Client: My target is a bacterial dTDP-4-dehydrorhamnose 3,5-epimerase: MQSLDKNQIFESVRTDLFVQNYQKPEQIEGVKIVQFKQFTGEDGTFEDMIRLDDTGHLQLFPDFQLKQINRSKVLAGTVKAWHIHFNQEDLWYVPPEDHMILGLWDTRENSTTKDVKMRVVMGAGMSQWVYVPRGVAHGVVNVNNKTGTIIYLVNQQYDINQPDEYRLSWDKAGKDFWEIKKG

My starting binder is this nanobody: QVQLQESGGGLVQPGGSLRLSCSASGSVSDILVMGWYRQALGKQRELVANILSNGDAYYIDSVKGRFTISRDNAKNMVYLQMNSLKPEDTAVYFCNALGSGGGGYYGMEDYWGQGTQVTVSS

Folding the sequences together gives this model.
């Protein structure tokens, strides 16, 4: 049986070799990710995205009192971040034909996951809802080469006189945060 | 076809405990949500608790801290542990599941059990 010794890789490459370390990503307290099924047939696809039960609760998120549904378009390569709500909670969905990274940053002082950041791949052949608690900063980058869509549900209607929409600069969590990872 | 079968109801004194079980059988592929509803005499059926396949659980306020829902995804089972029972908990308890009923070209479907009576009385 033949194999290569490490010294059969020339020095300038050999010294940079590493073994990949797969660690479980950190999770922000209260963020929930729920995948659901896309049904595919000869004539297209179908998604049963969200249902209300007989008592008016969202079956996947019974605590969530739906008040408004929004649709947003994100141009290719565009970052839209950071958004924070003090009262509003969000449910985010990106169609499977799109490809975005949802960034989450726990800015809550009393959270057990204070300052934890998450990157969630959305779309990319997946059908999922992501629940974003109040006080968790959120944003998105469209990593596809075409305009993409976000559909998000909110539990408060927008009030122009008292808006619950606060911003941080897109690079507040570091300029590298929104970069596509290199393999 | 999916069938839900409840068990574990009965008569118990105030402060007592019961454990409800529900099994899903038949052409089940993906059960996303399992849960319990209850209907007291003369009232509308209300959600009590549910649990997603990822383990996230919800409880109505009147049962928080007293009831615990859990599920075994491998066995398609859901359980409701009911502690510190009160007369107000008296109702028929229905198992509910949201899932796809087979490998067919369909959306998600709701399935319901026939119910099990829970009576809390001295």
């Amino acid at each position: 049986m033949q194999s290569l010794d490490k010294n059969q890789i020339f020095e300038s490459v050999r010294t940079d070799l590493f073994v990949q370390n797969y660690q479980k990503p950190e999770q922000i307290e209260g963020v929930k990710i729920v995948q659901f099924k896309q049904f595919t047939g000869e004539d297209g696809t179908f998604e049963d995205m969200i249902r209300l039960d007989d008592t008016g609760h969202l079956q996947l998120f019974p605590d969530f009192q739906l008040k408004q549904i929004n649709r947003s378009k994100v141009l290719a390569g565009t970052v839209k971040a950071w958004h924070i709500h003090f009262n509003q909670e969000d449910l985010w969905y990106v169609p499977p034909e799109d490809h975005m990274i949802l960034g989450l940053w726990d800015t809550r002082e009393n959270s057990t996951t204070k300052d934890v950041k998450m990157r969630v791949v959305m779309g990319a052949g997946m059908s999922q809802w992501v629940y974003v608690p109040r006080g968790v900063a959120h944003g998105v980058v469209n990593v596809n080469n075409k305009t993409g869509t976000i559909i998000y549900l909110v539990n408060q209607q927008y009030d122009i006189n008292q808006p619950d929409e606060y911003r941080l600069s897109w690079d507040k969590a570091g300029k590298d945060f929104w970069e596509i990872k290199k393999g | 076809q999916v069938q839900l079968q409840e068990s574990g109801g009965g008569l118990v004194q105030p402060g007592g405990s019961l454990r409800l079980s529900c099994s899903a059988s038949g052409s089940v592929s993906d059960i996303l949500v399992m849960g319990w509803y209850r209907q007291a005499l003369g009232k509308q059926r209300e959600l009590v608790a549910n649990i997603l396949s990822n383990g996230d659980a919800y409880y109505i306020d009147s049962v928080k801290g007293r009831f615990t829902i859990s599920r075994d995804n491998a066995k398609n089972m859901v359980y409701l542990q009911m502690n510190s029972l009160k007369p107000e908990d008296t109702a028929v308890y229905f198992c509910n599941a949201l899932g796809s009923g087979g490998g067919g070209y369909y959306g998600m479907e709701d399935y319901w059990g026939q119910g099990t009576q829970v009576t809390v009385s001295s």

What does the site look like?

Consultant: It mixes hydrophobic and charged patches across strands and loops. All the structures and outcomes here are computed predictions, not measurements. Numbering runs sequentially along each chain, without an antibody scheme.

In the binder's CDR3 loop, Met108 lies against target Phe39 and Asp48, while binder Leu98 and Asp110 engage target Arg51 and Gln59. In CDR2, Leu52 covers target Val34 and Leu60, and binder Tyr58 rests on target Pro62 and Asp63. CDR1's Asp30 forms a salt bridge with target Lys37, and the framework's Tyr37 and Arg45 reach target Asp53 and Asp54.

Client: Is binding better after swapping the binder's serine 53 to isoleucine, or not?

Consultant: Not better; it's predicted to be worse. This CDR2 serine makes no lasting contact with the target, yet with isoleucine the binder has no reliable placement. The contacts don't explain that, though a branched hydrophobic side chain might disturb the loop. The start remains the running best.

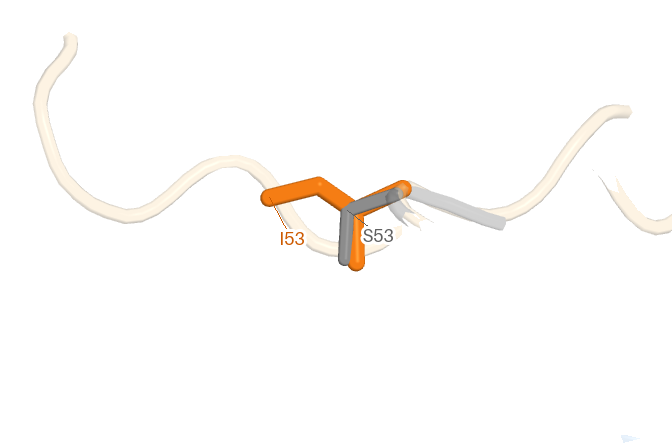
Serine 53 to isoleucine, with the old side chain gray and the new one orange; target residues, blue in close-ups, are too distant to appear here. Dashes in these pictures mark polar contacts in a single prediction; the text goes by what most predictions agree on, which may be fewer bonds.

Client: Does glutamate 109 to glutamine raise, lower or preserve binding?

Consultant: It raises predicted binding, and this candidate becomes the running best. Both side chains, in CDR3, only graze target Arg51, so no new contact accounts for the gain. Glutamine keeps glutamate's length without its charge, which suggests that an acid is unwelcome here despite the nearby arginine.

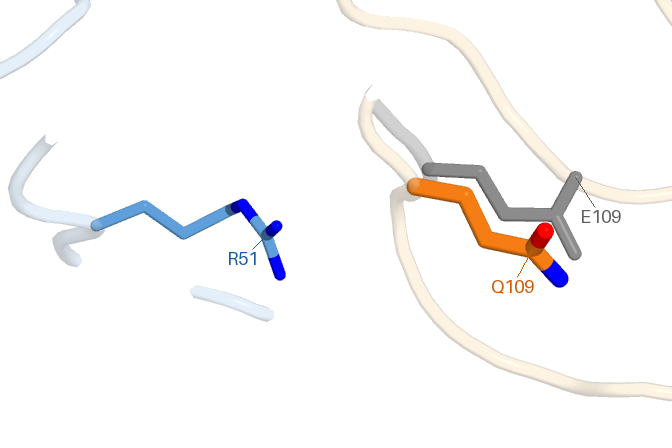
Glutamate 109 to glutamine, beside target Arg51.

Client: How does glutamine 109 to aspartate stack up against the running best?

Consultant: Far behind it in the predictions. Glutamine brushes target Arg51, whereas aspartate leaves no dependable picture of the complex. The swap restores the negative charge closer to the backbone, which may unsettle CDR3. Gln109 stays.

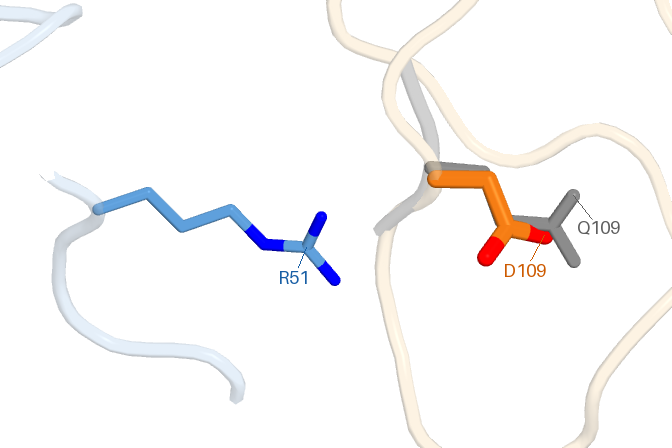
Glutamine 109 to aspartate, beside target Arg51.

Client: My colleague asks about glycine 107 to tryptophan. Does that candidate bind more poorly or more strongly?

Consultant: More poorly, as modelled. This CDR3 glycine skims target Phe39, Phe46 and Asp48. Aromatic neighbours might seem to invite tryptophan, but the candidate cannot be placed with confidence. The loop may need glycine's small size or backbone freedom, and the glycine is kept.

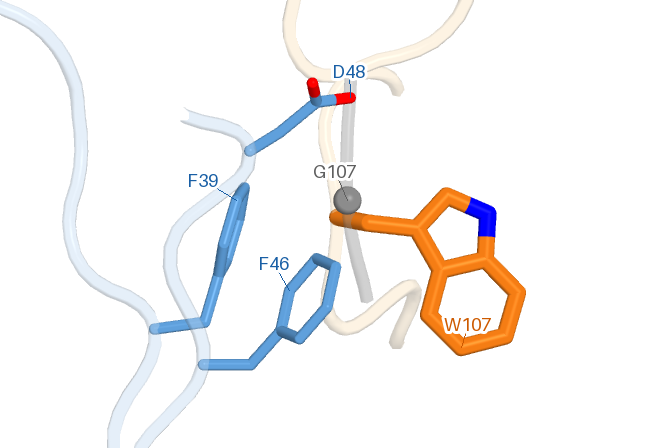
Glycine 107 to tryptophan, with target Phe39, Phe46 and Asp48.

Client: Up, down or flat: binding after glycine 107 to methionine?

Consultant: Down, by prediction. In place of glycine's glancing contacts, the flexible methionine settles against target Phe46, but binder Leu98 loses its contact with target Gln59. I infer that making room for a side chain here shifts other parts of CDR3.

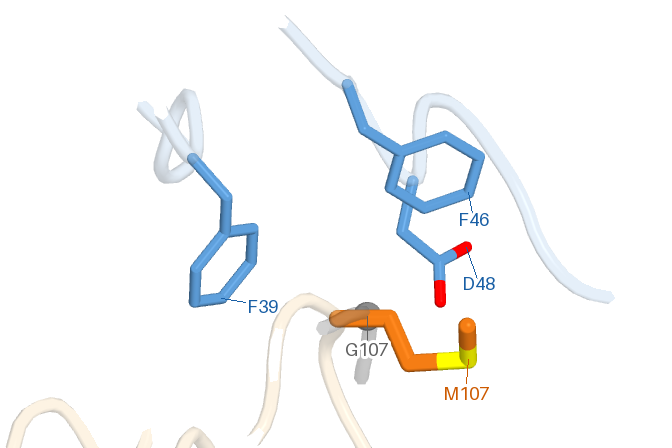
Glycine 107 to methionine, with target Phe39, Phe46 and Asp48.

Client: We're deciding what to keep. Should leucine 98 to aspartate bind better or worse than the running best?

Consultant: It's expected to bind far worse, so keep leucine. In CDR3 it lies against target Arg51 and Gln59, and with aspartate no trustworthy arrangement emerges. An acid near arginine sounds attractive, but arginine and glutamine also have hydrocarbon stretches, which leucine probably covers better than a short, charged group can.

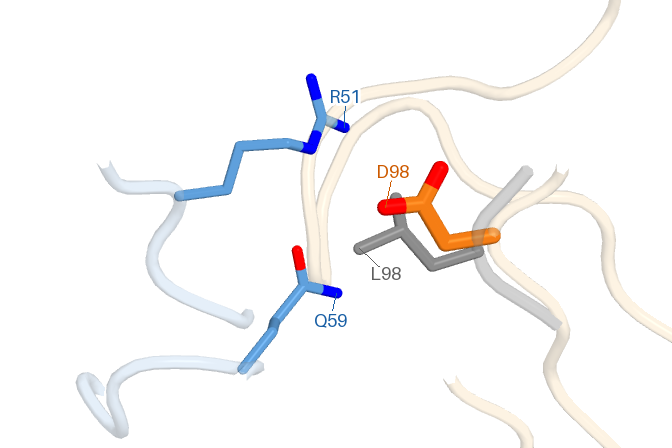
Leucine 98 to aspartate, overlaid on the earlier design's pose, with target Arg51 and Gln59.

Client: Is binding better or not with both tyrosine 58 to phenylalanine and methionine 108 to glutamine?

Consultant: Not better; it's predicted to be far worse. Beforehand, binder Tyr58 meets target Pro62 and Asp63, and binder Met108 meets target Phe39 and Asp48. Afterwards the binder's position is uncertain. One swap removes a hydroxyl and the other makes a hydrophobic side chain polar, but their effects can't be separated.

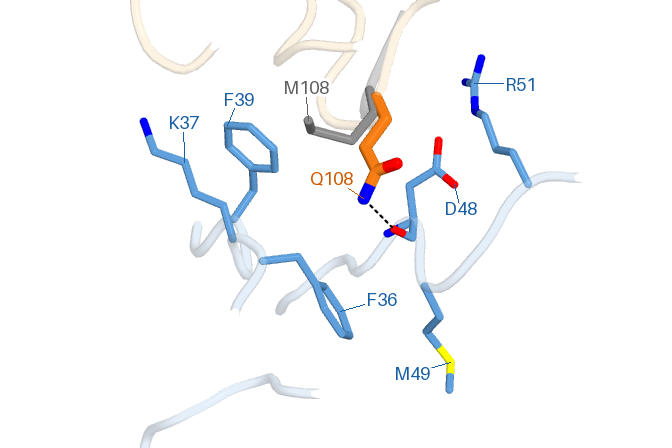
Methionine 108 to glutamine, with target Phe36, Lys37, Phe39, Asp48, Met49 and Arg51.

Client: Does methionine 108 to serine, on its own, raise, lower or preserve binding?

Consultant: It lowers predicted binding sharply. Methionine rests its side chain on target Phe39 and Asp48 while its backbone hydrogen-bonds to target Asp48 and Arg51. Serine could in principle keep those backbone bonds, yet it yields no convincing complex. The side chain's bulk and hydrophobic surface appear to matter.

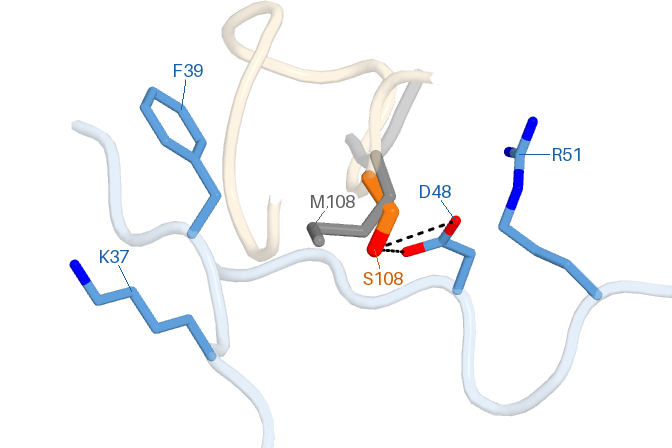
Methionine 108 to serine, with target Lys37, Phe39, Asp48 and Arg51.

Client: Where does aspartate 110 to histidine stand against the running best?

Consultant: Far behind it, as computed. This CDR3 aspartate forms a salt bridge with target Arg51 and a hydrogen bond with target Gln59. Histidine is larger and lacks the negative charge, and the candidate has no reliable docked position. Losing the charge pair is the likely cause.

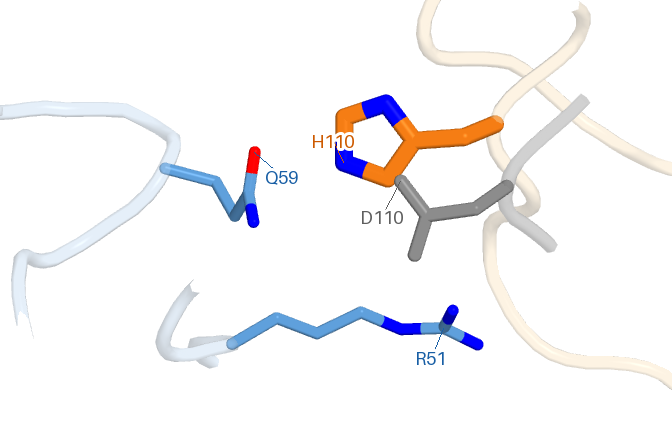
Aspartate 110 to histidine, with target Arg51 and Gln59.

Client: My colleague wants your opinion on tyrosine 58 to arginine with methionine 108 to threonine. Stronger or weaker?

Consultant: Much weaker, the predictions say. Tyrosine's contacts with target Pro62 and Asp63, and methionine's with target Phe39 and Asp48, give way to a complex too uncertain to read. Arginine replaces a ring with a flexible charged chain, and threonine has less reach than methionine. Either or both could be responsible.

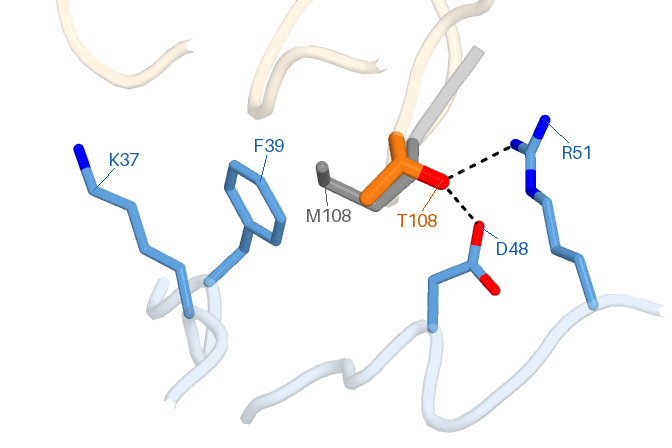
Methionine 108 to threonine, with target Lys37, Phe39, Asp48 and Arg51.

Client: Up, down or flat after methionine 108 to tyrosine?

Consultant: Up, as modelled, so Tyr108 joins Gln109 in the running best. Tyrosine retains the contacts with target Phe39 and Asp48 and both backbone hydrogen bonds. It also reaches target Phe36 and Lys37 and hydrogen-bonds to that lysine's backbone. A ring with a polar tip seems well suited to a patch offering both aromatic side chains and an accessible backbone. The gain comes even though binder Arg45 loses its salt bridge to target Asp54.

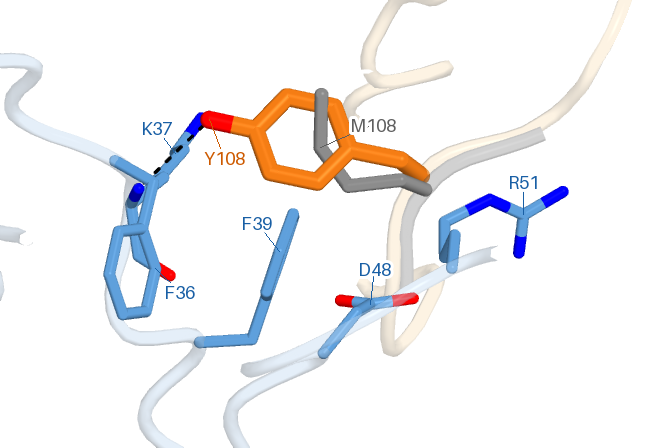
Methionine 108 to tyrosine, with target Phe36, Lys37, Phe39, Asp48 and Arg51.

Client: For our shortlist, should glycine 107 to lysine bind better or worse than that running best?

Consultant: Worse, by prediction, so glycine stays. Lysine leans on target Phe46, which glycine only brushes. However, the neighbouring binder Tyr106 loses hydrogen bonds to target Asp43 and the backbone of target Gly41, and binder Asp30 loses its salt bridge to target Lys37. As with methionine here, a local contact apparently costs more elsewhere.

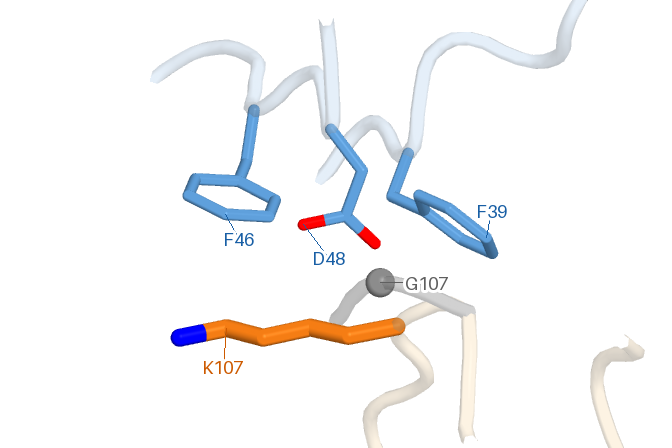
Glycine 107 to lysine, with target Phe39, Phe46 and Asp48.

Client: Is binding better after tyrosine 58 to glutamate, or not?

Consultant: Not better; computed binding is far worse. Glutamate still touches target Pro62 and gains a salt bridge with target Lys32, but it puts a negative charge near target Asp63, where the ring used to rest. Elsewhere, binder Val33 replaces binder Leu52 against target Leu60, and binder Tyr37 loses its hydrogen bond to target Asp53. Repulsion and the missing ring plausibly outweigh the new salt bridge.

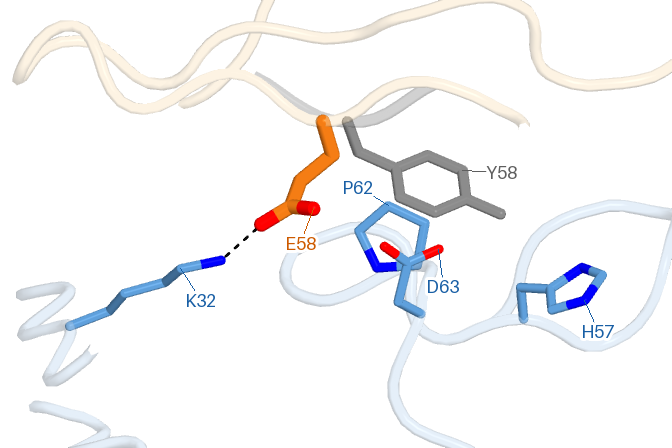
Tyrosine 58 to glutamate, with target Lys32, His57, Pro62 and Asp63.

Client: Take leucine 52 to isoleucine together with alanine 57 to isoleucine. Does that raise, lower or preserve binding?

Consultant: It raises predicted binding, and both CDR2 swaps enter the running best. Binder Ile52 covers target Val34 and Leu60 just as leucine does, while position 57 has no persistent target contact either way. Binder Asp56 now meets target Lys32, and binder Asn50 gives up a hydrogen bond to the backbone of target Gln59. Isoleucine branches close to the backbone and may steady CDR2, but neither swap can take the credit alone.

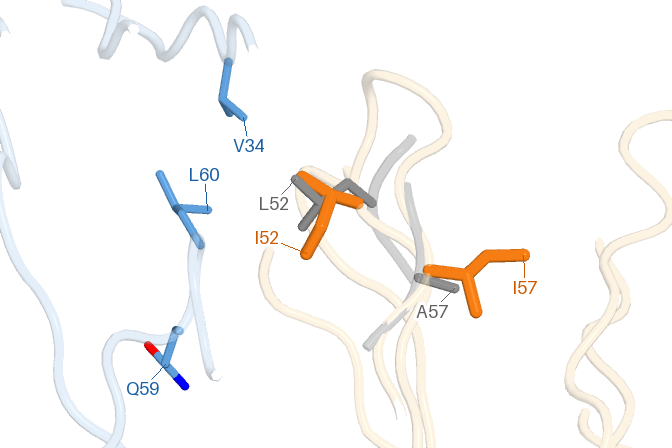
Leucine 52 to isoleucine and alanine 57 to isoleucine, with target Val34, Gln59 and Leu60.

Client: How does tyrosine 58 to leucine compare with the running best?

Consultant: It falls far behind in the predictions. Leucine still touches target Pro62 and Asp63, but binder Tyr37 no longer rests against target Asp53, nor binder Leu98 against target Gln59. Touching the same residues seems insufficient; the broad, flat ring may help set how the whole binder sits.

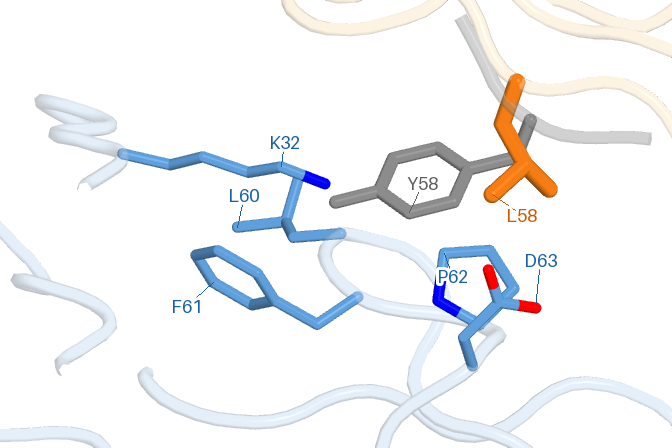
Tyrosine 58 to leucine, with target Lys32, Leu60, Phe61, Pro62 and Asp63.

Client: What should I tell my colleague about tyrosine 58 to isoleucine plus tyrosine 59 to arginine: weaker or stronger?

Consultant: Much weaker, as modelled. Binder Ile58 keeps the contact with target Pro62 but not Asp63, and binder position 59 makes no steady contact before or after. Binder Tyr37 and Leu98 lose the same packing as in the leucine candidate. That fits a need for the ring at 58, though the arginine may contribute too.

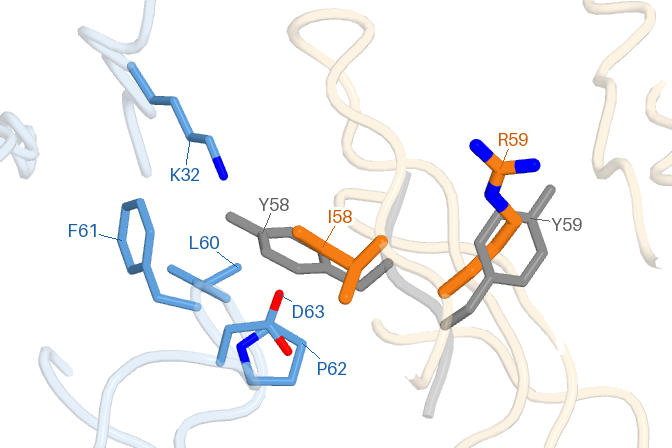
Tyrosine 58 to isoleucine and tyrosine 59 to arginine, with target Lys32, Leu60, Phe61, Pro62 and Asp63.

Client: Up, down or flat after glycine 103 to serine?

Consultant: Flat: predicted binding is about the same, and the swap isn't carried forward. Neither residue at this CDR3 position holds a contact with the target, which may be why a small side chain is tolerated. Binder Leu32 gains a contact with target Phe36, without a clear benefit.

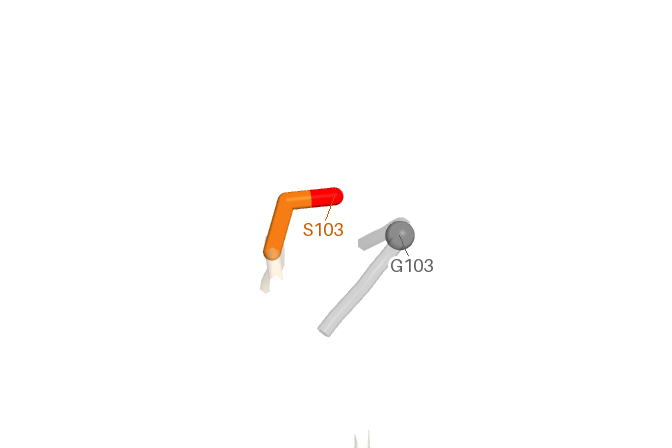
Glycine 103 to serine, with no target residue near enough to be shown.

Client: In deciding what to keep, should we expect tyrosine 108 to serine to bind better or worse than the running best?

Consultant: Worse, by prediction, so keep tyrosine. Serine preserves the backbone hydrogen bonds to target Asp48 and Arg51 and adds its own to Asp48. It gives up the ring's packing against target Phe36, Lys37, Phe39 and Asp48, and the bond to the Lys37 backbone. Binder Leu32 picks up target Phe36, but the new contacts apparently can't replace that much surface.

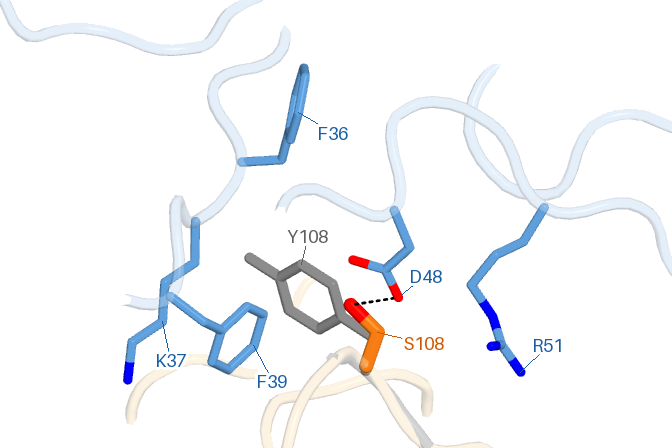
Tyrosine 108 to serine, with target Phe36, Lys37, Phe39, Asp48 and Arg51.

Client: Which design is best overall?

Consultant: The one combining leucine 52 to isoleucine, alanine 57 to isoleucine, methionine 108 to tyrosine and glutamate 109 to glutamine. It is predicted to bind far better than the start, with a confidently modelled interface.

Its sequence is: QVQLQESGGGLVQPGGSLRLSCSASGSVSDILVMGWYRQALGKQRELVANIISNGDIYYIDSVKGRFTISRDNAKNMVYLQMNSLKPEDTAVYFCNALGSGGGGYYGYQDYWGQGTQVTVSS

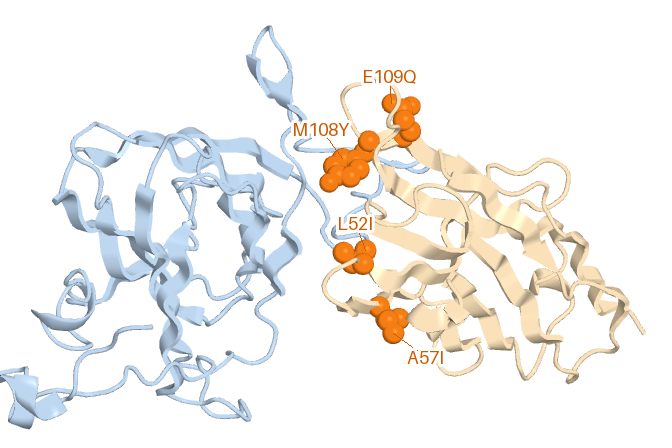
The whole final complex, with the target pale blue, the binder pale orange and the side chains that differ from the start as orange spheres.

Client: So what does this target want from a binder?

Consultant: In CDR3, the predictions favor tyrosine at 108, spanning target Phe36 and Phe39 and bonding to the backbone of target Lys37. They also favor a hydrophobic leucine at 98 and an acidic aspartate at 110, both against target Arg51 and Gln59, with neutral glutamine at 109 and glycine at 107. In CDR2, they favor tyrosine at 58 over target Pro62 and Asp63, and isoleucines at 52 and 57 as a pair, the former covering target Val34 and Leu60.

Other contacts support the final model, though no swap tests them directly. Binder Tyr106 lies against target Phe39, Gly41 and Phe46, and binder Tyr37 hydrogen-bonds to target Asp53. Binder Asp30 pairs with target Lys37, and the salt bridge from binder Arg45 to target Asp54 is present again.

On the binder, the predictions argue against bulk at 107, a small polar residue at 108, an acid at 98 or 109, losing the acid at 110, isoleucine at 53, and giving up the ring at 58. They favor keeping the broad fit across the site, since an extra contact at one position can cost several elsewhere.